# Editing a nanobody against a HEAT repeat protein

The starting design is a nanobody that rests all three of its binding loops (CDR1, CDR2 and CDR3) against a largely helical, acidic patch of its target, a HEAT repeat domain-containing protein from Actinomycetes.

Target sequence: MERLANLAAPLAAPGLGEVLCSIIERDISGLNTEDLVEILGDIGASEAAGSIFRMLQRRIAFDKPAYWLAQKSILALSEFGTEEADEYLRDMTRSDWPDPVRWHAAVALCVEDDLGFDEDRMLGHS

Starting nanobody: QVQLQESGGGLVQAGGSLRLSCAASGRTGRIRVMGWFRKAPGKEREFVAAIKLMSSKIYYADSVKGRFAFSRDNAKNTVYLQMNSLKPEDTAVYYCVALSGGPSIIDYEESYDYWGQGTQVTVSS

This is the structural model for those sequences.
């Protein structure tokens, strides 16, 4: 088994955020992308905003009905607090996205009332 | 995290004006709402005013509409509350508040993640 120094060298050279971005941009079967996105949010890897957005666009059709991947992606983008991340969140409130995603993005930006969104209608509850 | 620092409180005669400031520091890019609550002697804490930063929409409690004006300095993560035509009933400790996201029930004190230490405003008759 290689020493911890060998395992840490790739992480030291590139940031952990850059490594995880590379991983999530590839659609590798068997990886828990929700966990990777959560880590990106936790470490504040704001360079990942575009990678998360593109990944979610590719996977949104498979995220229904609960949209757990979208929810974690929105939380990570909100954690970044950058103009770029906020632009992605605002895009996710638009009609091109499923109503549950639009609801979660609007709530993350605190604009759900301003957009006239109703939780039960947007999440498909009655 | 986020720290909120109020300033501008003091003693003023009825009919006078004060301007409160609140500067946010720390991880401020996540802040979505900034606002003010106040606590008067013998009363519960009450909502005064707030701004949703992403939409720039401003909300006022009915008791202060037309007398108080909320504004922000986009460059400084700072909000201001201009308080005009002050009344003895406005006497309170004023708290700056901030919310980092989630459902925004802006007049509910439980919605807010961050609270300043408060600044005293006293309006003499």
């Amino acid at each position: 088994m290689e020493r911890l120094a060998n395992l840490a060298a790739p992480l030291a050279a590139p940031g952990l955020g850059e490594v995880l971005c590379s991983i999530i941009e590839r659609d590798i079967s068997g990886l828990n992308t929700e966990d990777l996105v959560e880590i990106l949010g936790d470490i504040g890897a704001s360079e990942a905003a575009g990678s998360i957005f593109r990944m979610l666009q590719r996977r949104i059709a498979f995220d229904k009905p609960a949209y757990w991947l979208a929810q974690k992606s929105i939380l990570a983008l909100s954690e970044f607090g950058t103009e770029e991340a906020d632009e992605y969140l605002r895009d996710m409130t638009r009609s091109d996205w499923p109503d549950p995603v639009r609801w979660h993005a609007a709530v993350a930006l605190c604009v759900e009332d301003d957009l006239g969104f109703d939780e039960d209608r947007m999440l498909g509850h009655s | 995290q986020v720290q909120l620092q109020e300033s501008g409180g003091g003693l003023v005669q009825a009919g006078g004006s004060l301007r409160l400031s609140c500067a946010a520091s720390g991880r401020t890019g996540r802040i979505r709402v900034m606002g003010w609550f106040r606590k008067a002697p013998g009363k519960e804490r009450e909502f005064v005013a707030a701004i949703k930063l992403m939409s720039s929409k401003i909300y006022y409690a009915d008791s202060v509409k037309g007398r108080f004006a909320f504004s922000r300095d986009n460059a400084k993560n700072t909000v201001y509350l201009q308080m005009n035509s002050l009344k003895p009933e406005d006497t309170a400790v004023y708290y700056c508040v901030a919310l980092s996201g989630g459902p925004s029930i802006i007049d509910y004190e439980e919605s807010y993640d961050y609270w300043g230490q408060g600044t005293q405003v006293t309006v003499s008759s």

Residues are numbered sequentially along each chain, not by an antibody scheme. All structures are computed, and each change in binding is a model's judgment of the interface rather than a measurement.

In CDR1, Arg27 and Arg30 form salt bridges with the target's Glu79, while Arg32 pairs with its Asp86. In CDR2, Lys52, Ser55 and Tyr59 converge on the target's Asp114. CDR3 runs along the target's Val107, Cys110 and Glu112. Every edit is to the nanobody, and each design is compared with the baseline, the best design so far.

## Arg30Tyr + Gly101Ala + Ser104Asp

What happens with a ring in CDR1 and two edits in CDR3? The design ranks worse and is set aside. The model cannot place it reliably, so its contacts are unknown. Arg30 had bridged to the target's Glu79, Gly101 lay near its Ala108, and Ser104 hydrogen-bonded to its Glu112. An aspartate might repel that glutamate, though any of the three edits could be responsible.

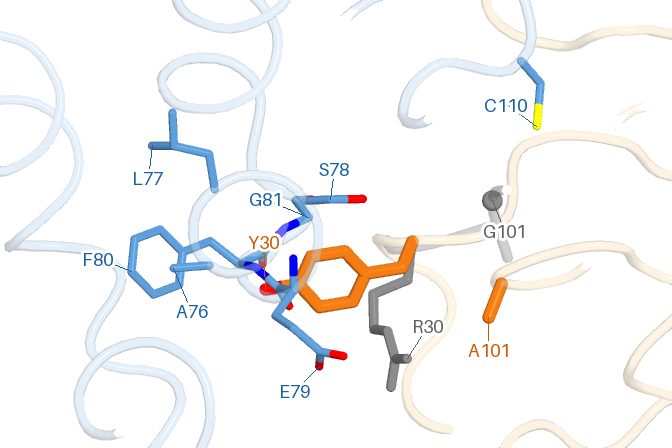
Arg30Tyr and Gly101Ala are overlaid on the earlier pose near the target's Glu79 and Cys110, with old side chains gray, new ones orange and target residues blue. Throughout, dashed lines are the polar contacts of just the one model drawn; some don't hold up in repeat predictions, and the text doesn't count them.

## Arg30Ile

How does a branched hydrocarbon fare at this CDR1 position? Predicted binding is improved, and this becomes the baseline. The salt bridge to the target's Glu79 gives way to light contact with Ser78, Glu79 and Gly81. The charge pair is evidently dispensable, perhaps because exposed salt bridges gain little over contact with water.

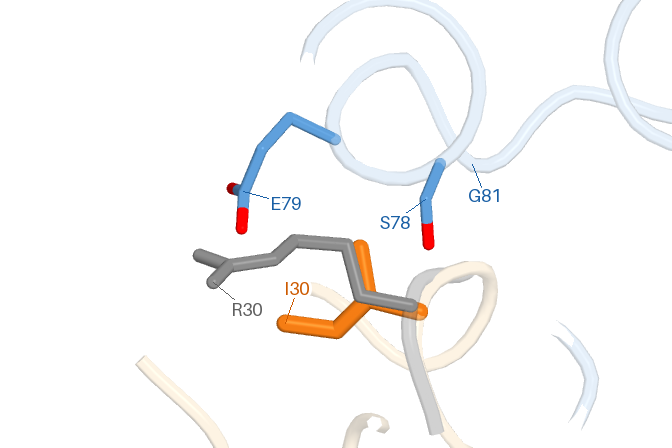
Arg30Ile is shown beside the target's Ser78, Glu79 and Gly81.

## Arg32Ile + Met54Asp + Pro103Tyr

What about one edit in each loop? The result is a large predicted loss, with no dependable placement, and the baseline stays. Arg32 had bonded to the target's Ser78, Asp86 and Ala108 backbone, which isoleucine's side chain cannot do. Met54 and Pro103 had made nonpolar contact with the target's Leu109 and Val107, so the blame may be shared.

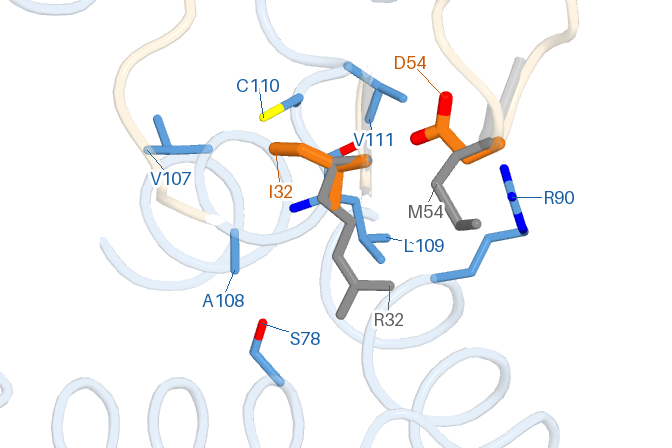
Arg32Ile and Met54Asp are overlaid on the earlier pose near the target's Ser78, Arg90 and Leu109.

## Ile30Asn + Met54Trp

Suppose CDR1 gains an amide and CDR2 a large ring? The calculation strongly disfavors the pair, and neither is kept. The binding geometry becomes uncertain. Tryptophan may be too bulky where flexible Met54 lay against the target's Leu109, or asparagine may poorly replace Ile30 beside its Glu79.

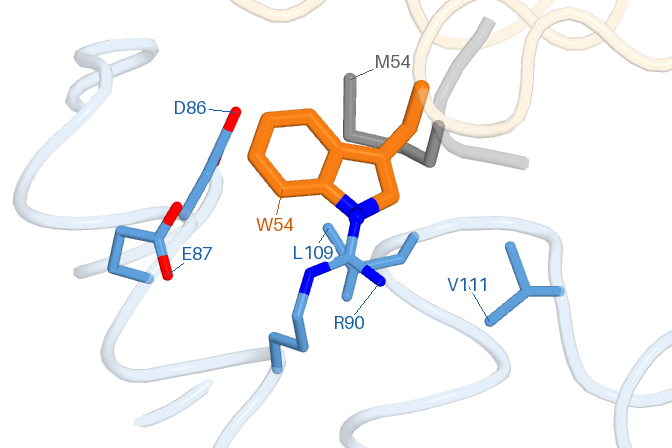
Met54Trp is shown with the target's Arg90, Leu109 and Val111.

## Arg32Ile + Lys57Tyr + Gly102Leu

Can two positive charges and a glycine give way to hydrophobic residues? This design ranks far worse and is dropped, its position on the target unresolved. It gives up Arg32's bonds and Lys57's salt bridge to the target's Asp114, and adds bulk in CDR3 near the target's Val107. Arg32Ile now appears in two large losses, which is suggestive without isolating it.

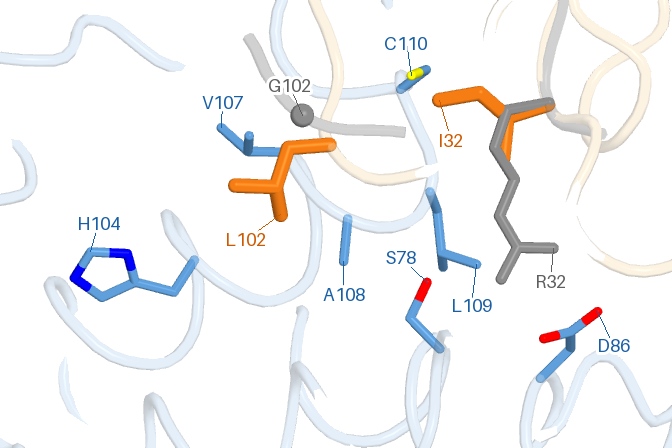
Arg32Ile and Gly102Leu are overlaid on the earlier pose near the target's Asp86, Val107 and Ala108.

## Ile106Val

Does trimming one carbon from CDR3 matter? It brings a predicted gain and is carried forward. Neither residue touches the target consistently, so the contacts offer no explanation.

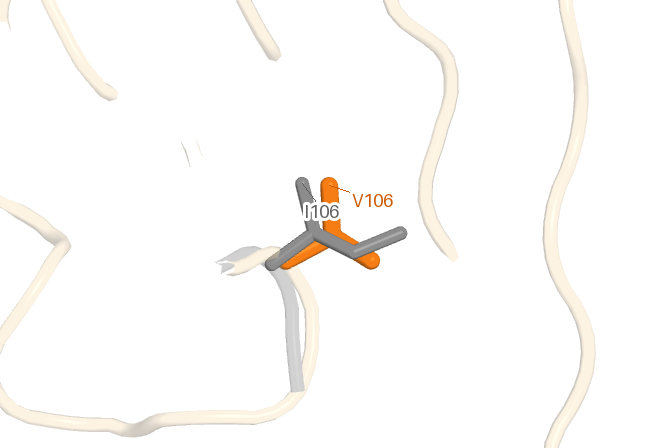
Ile106Val is shown with no target residue close enough to draw.

## Ser55Val + Ser56Asp + Pro103Ser

What if two CDR2 serines and the CDR3 proline are replaced? The design ranks better and becomes the baseline. Ser55's hydrogen bond to the target's Asp114 is exchanged for Val55 resting on its Val111, a plausible hydrophobic match. Asp56 makes no lasting contact, and Ser103 only grazes the target's Cys110. Elsewhere, Lys57 regains its salt bridge to Asp114, while Val33 and Lys52 lose contacts with Cys110. The credit belongs to the edits as a group.

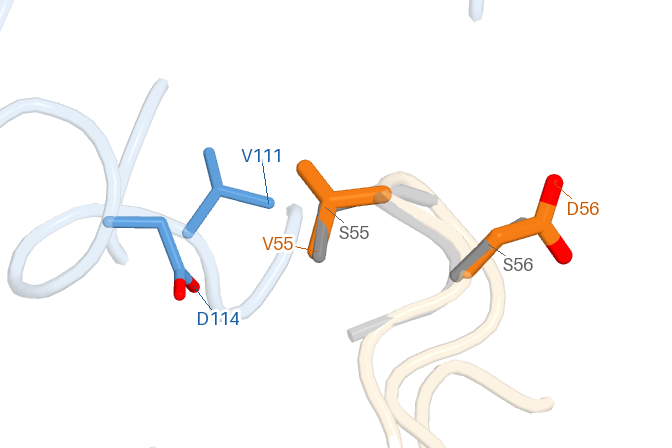
Ser55Val and Ser56Asp are shown near the target's Val111 and Asp114.

## Gly101Asp

How does an acid fare in place of this CDR3 glycine? Predicted binding is sharply reduced, so glycine stays. It had brushed the target's Ala108 and Cys110, whereas aspartate reaches only Ala108. The loop may need glycine's small size or backbone freedom, which would also fit the loss in the design containing Gly101Ala.

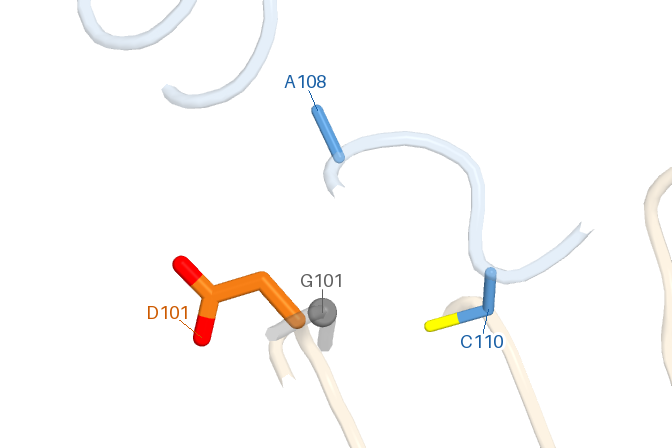
Gly101Asp is shown beside the target's Ala108 and Cys110.

## Val55Ser + Gly102Arg + Ser104Asp

What follows from restoring a CDR2 serine and adding opposite charges to CDR3? The design is heavily disfavored and is discarded. No trustworthy arrangement emerges. Val55's contact with the target's Val111 is given up, and arginine may crowd its Val107. Ser104 had hydrogen-bonded to the target's Glu112 and Asp113, unlikely partners for another acid.

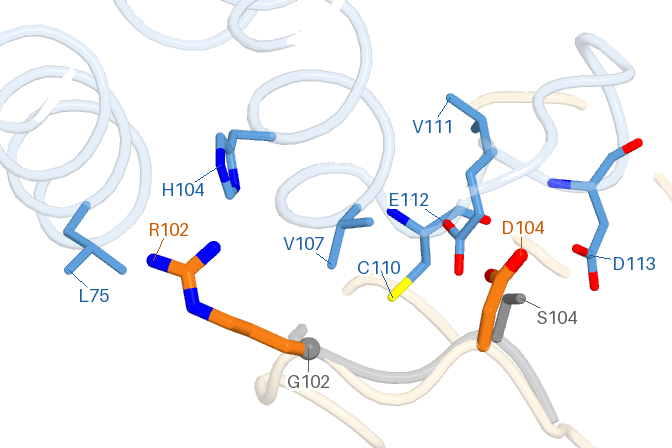
Gly102Arg and Ser104Asp are overlaid on the earlier pose near the target's Val107, Glu112 and Asp113.

## Asp107Tyr

Can the nanobody's CDR3 aspartate become aromatic? The predicted loss is large, and aspartate is retained. It had no stable contact with the target, yet without it the model cannot settle on a complex. The contacts do not explain this, though a role in shaping the loop is possible.

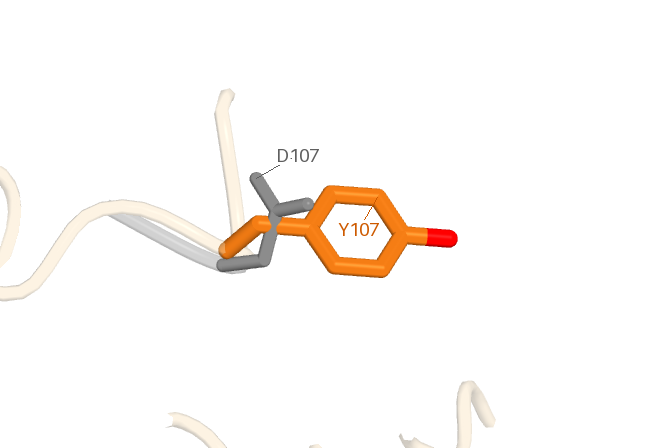
Asp107Tyr is overlaid on the earlier pose, with no target residue close enough to draw.

## Ile30Leu

Are two isomers interchangeable in CDR1? Leucine ranks worse, so isoleucine remains. Both lie against the target's Glu79, and Lys52 even recovers a hydrogen bond to its Cys110 backbone. The contacts leave the loss unexplained, but shape seems to matter beyond hydrophobicity.

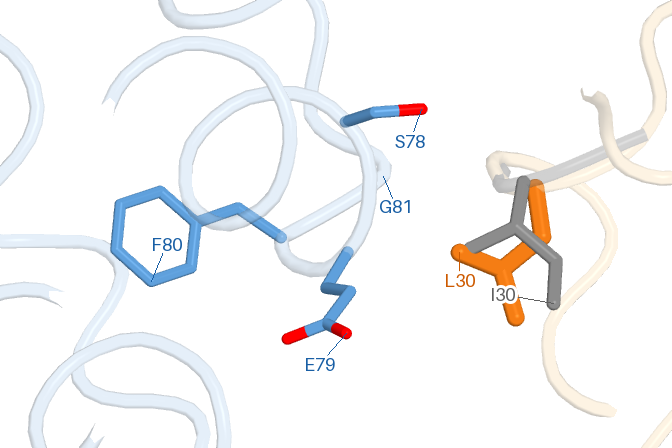
Ile30Leu is shown beside the target's Ser78, Glu79, Phe80 and Gly81.

## Lys52Asn + Asp113Ala

What does removing one charge each from CDR2 and CDR3 do? The calculation favors the pair, which joins the baseline. Lys52's salt bridge to the target's Asp114 is replaced by a hydrogen bond from Asn52 to its Cys110 backbone, which a short amide may suit. Val55 gains contact with Asp114, while Leu99 loosens from Cys110. The nanobody's residue 113 stays clear of the target, but could still contribute.

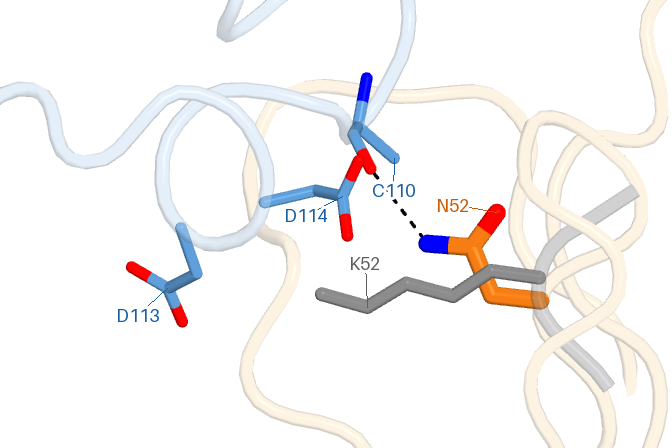
Lys52Asn is shown with the target's Cys110, Asp113 and Asp114.

## Leu99Lys + Ser100Gly + Ser111Asn

How do three edits along CDR3 fare together? Predicted binding is improved, and all three are carried forward. Lys99, like leucine, only skims the target's Cys110. Residue 100 shifts its faint contact from the target's Ser78 and Ala108 to Cys110, and the nanobody's residue 111 makes none. Added flexibility or positive charge near an acidic surface might help, but no new bond accounts for the gain.

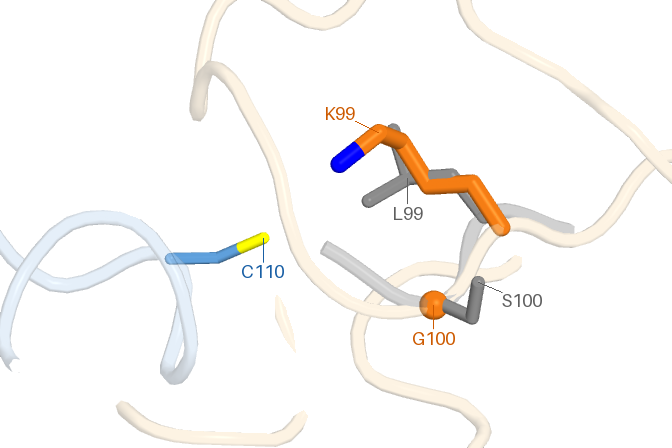
Ser100Gly and Leu99Lys are shown near the target's Cys110.

## Ile31Leu + Asn52Lys + Val55Leu

What if lysine returns to CDR2 alongside two conservative swaps? The design ranks far worse and is not kept. Its docking is too uncertain to read. Asn52 had bonded to the target's Cys110, and Val55 had fitted against its Val111 and Asp114, so longer side chains may crowd this corner. Ile31 in CDR1 had no regular contact, though its edit cannot be excluded.

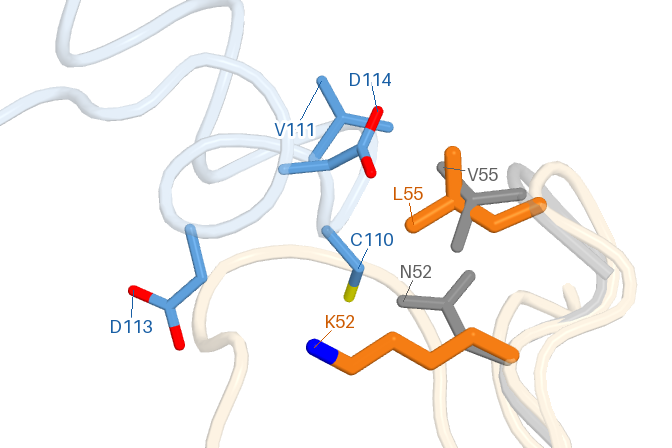
Val55Leu and Asn52Lys are overlaid on the earlier pose near the target's Cys110, Val111 and Asp114.

## Arg27Ser + Ser104Gln

How about shortening a CDR1 side chain and lengthening one in CDR3? A large predicted loss follows, with no reliable fit, and the baseline holds. Serine may not reach the target's Glu79 backbone as Arg27 did. Glutamine may be too long to reproduce Ser104's bonds to its Glu112 and Asp113.

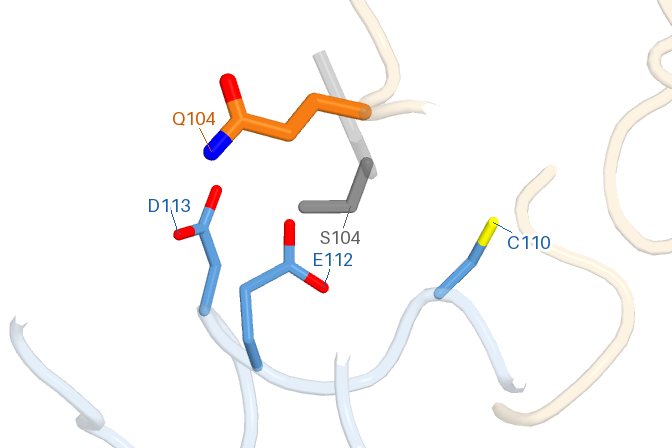
Ser104Gln is overlaid on the earlier pose near the target's Cys110, Glu112 and Asp113.

## Arg27His + Gly100Asn + Gly101Arg

What happens with histidine in CDR1 and side chains on two CDR3 glycines? Predicted binding is reduced, and the edits are dropped. His27 keeps the bond to the target's Glu79 backbone, Asn100 brushes its Ser78 and Ala108, and Arg101 leans on its Leu75 and Ala108. Met54, Lys57 and Ser104 also gain contacts. More contact is no guarantee of a better rank, and losing glycine's flexibility may outweigh it.

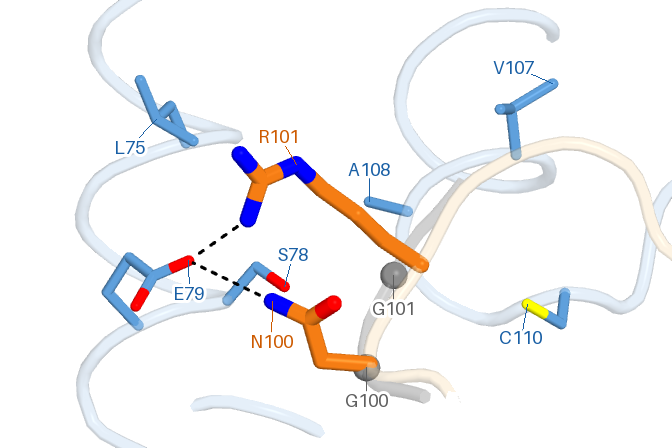
Gly101Arg and Gly100Asn are shown near the target's Leu75, Ser78 and Ala108.

## What this target wants from a binder

The best design is the baseline completed by Leu99Lys + Ser100Gly + Ser111Asn. It also carries Arg30Ile, Ile106Val, Ser55Val + Ser56Asp + Pro103Ser and Lys52Asn + Asp113Ala. It ranks far better than the start, and its predicted interface is confident.

Final nanobody: QVQLQESGGGLVQAGGSLRLSCAASGRTGIIRVMGWFRKAPGKEREFVAAINLMVDKIYYADSVKGRFAFSRDNAKNTVYLQMNSLKPEDTAVYYCVAKGGGSSIVDYEENYAYWGQGTQVTVSS

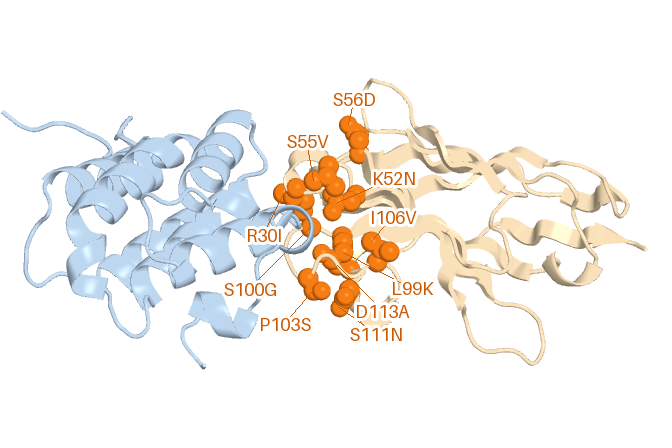
The final complex shows the target in pale blue and the nanobody in pale orange, with side chains that differ from the start as orange spheres.

In CDR1, the predictions favor Arg32 reaching the target's Ser78, Asp86 and Ala108 backbone, with a hydrogen-bond donor at 27 and isoleucine at 30 beside its Glu79. In CDR2, they favor a short amide at 52 for the target's Cys110 backbone, flexible Met54 on its Leu109 and compact Val55 on its Val111. In CDR3, they favor small residues: glycine at 101, Gly102 bonding backbone to backbone with the target's Val107, and Ser104 bonding to its Glu112 and Asp113. Many of these preferences rest on combined edits and remain tentative.

The calculation disfavors designs that enlarge positions 101, 102 or 104, or put an acid at 101 or 104. Residues away from the contacts count too: valine is favored over isoleucine at the nanobody's 106, and aspartate over tyrosine at its 107. Although the patch is acidic, the predictions do not reward every salt bridge, and close fit appears to matter at least as much as charge.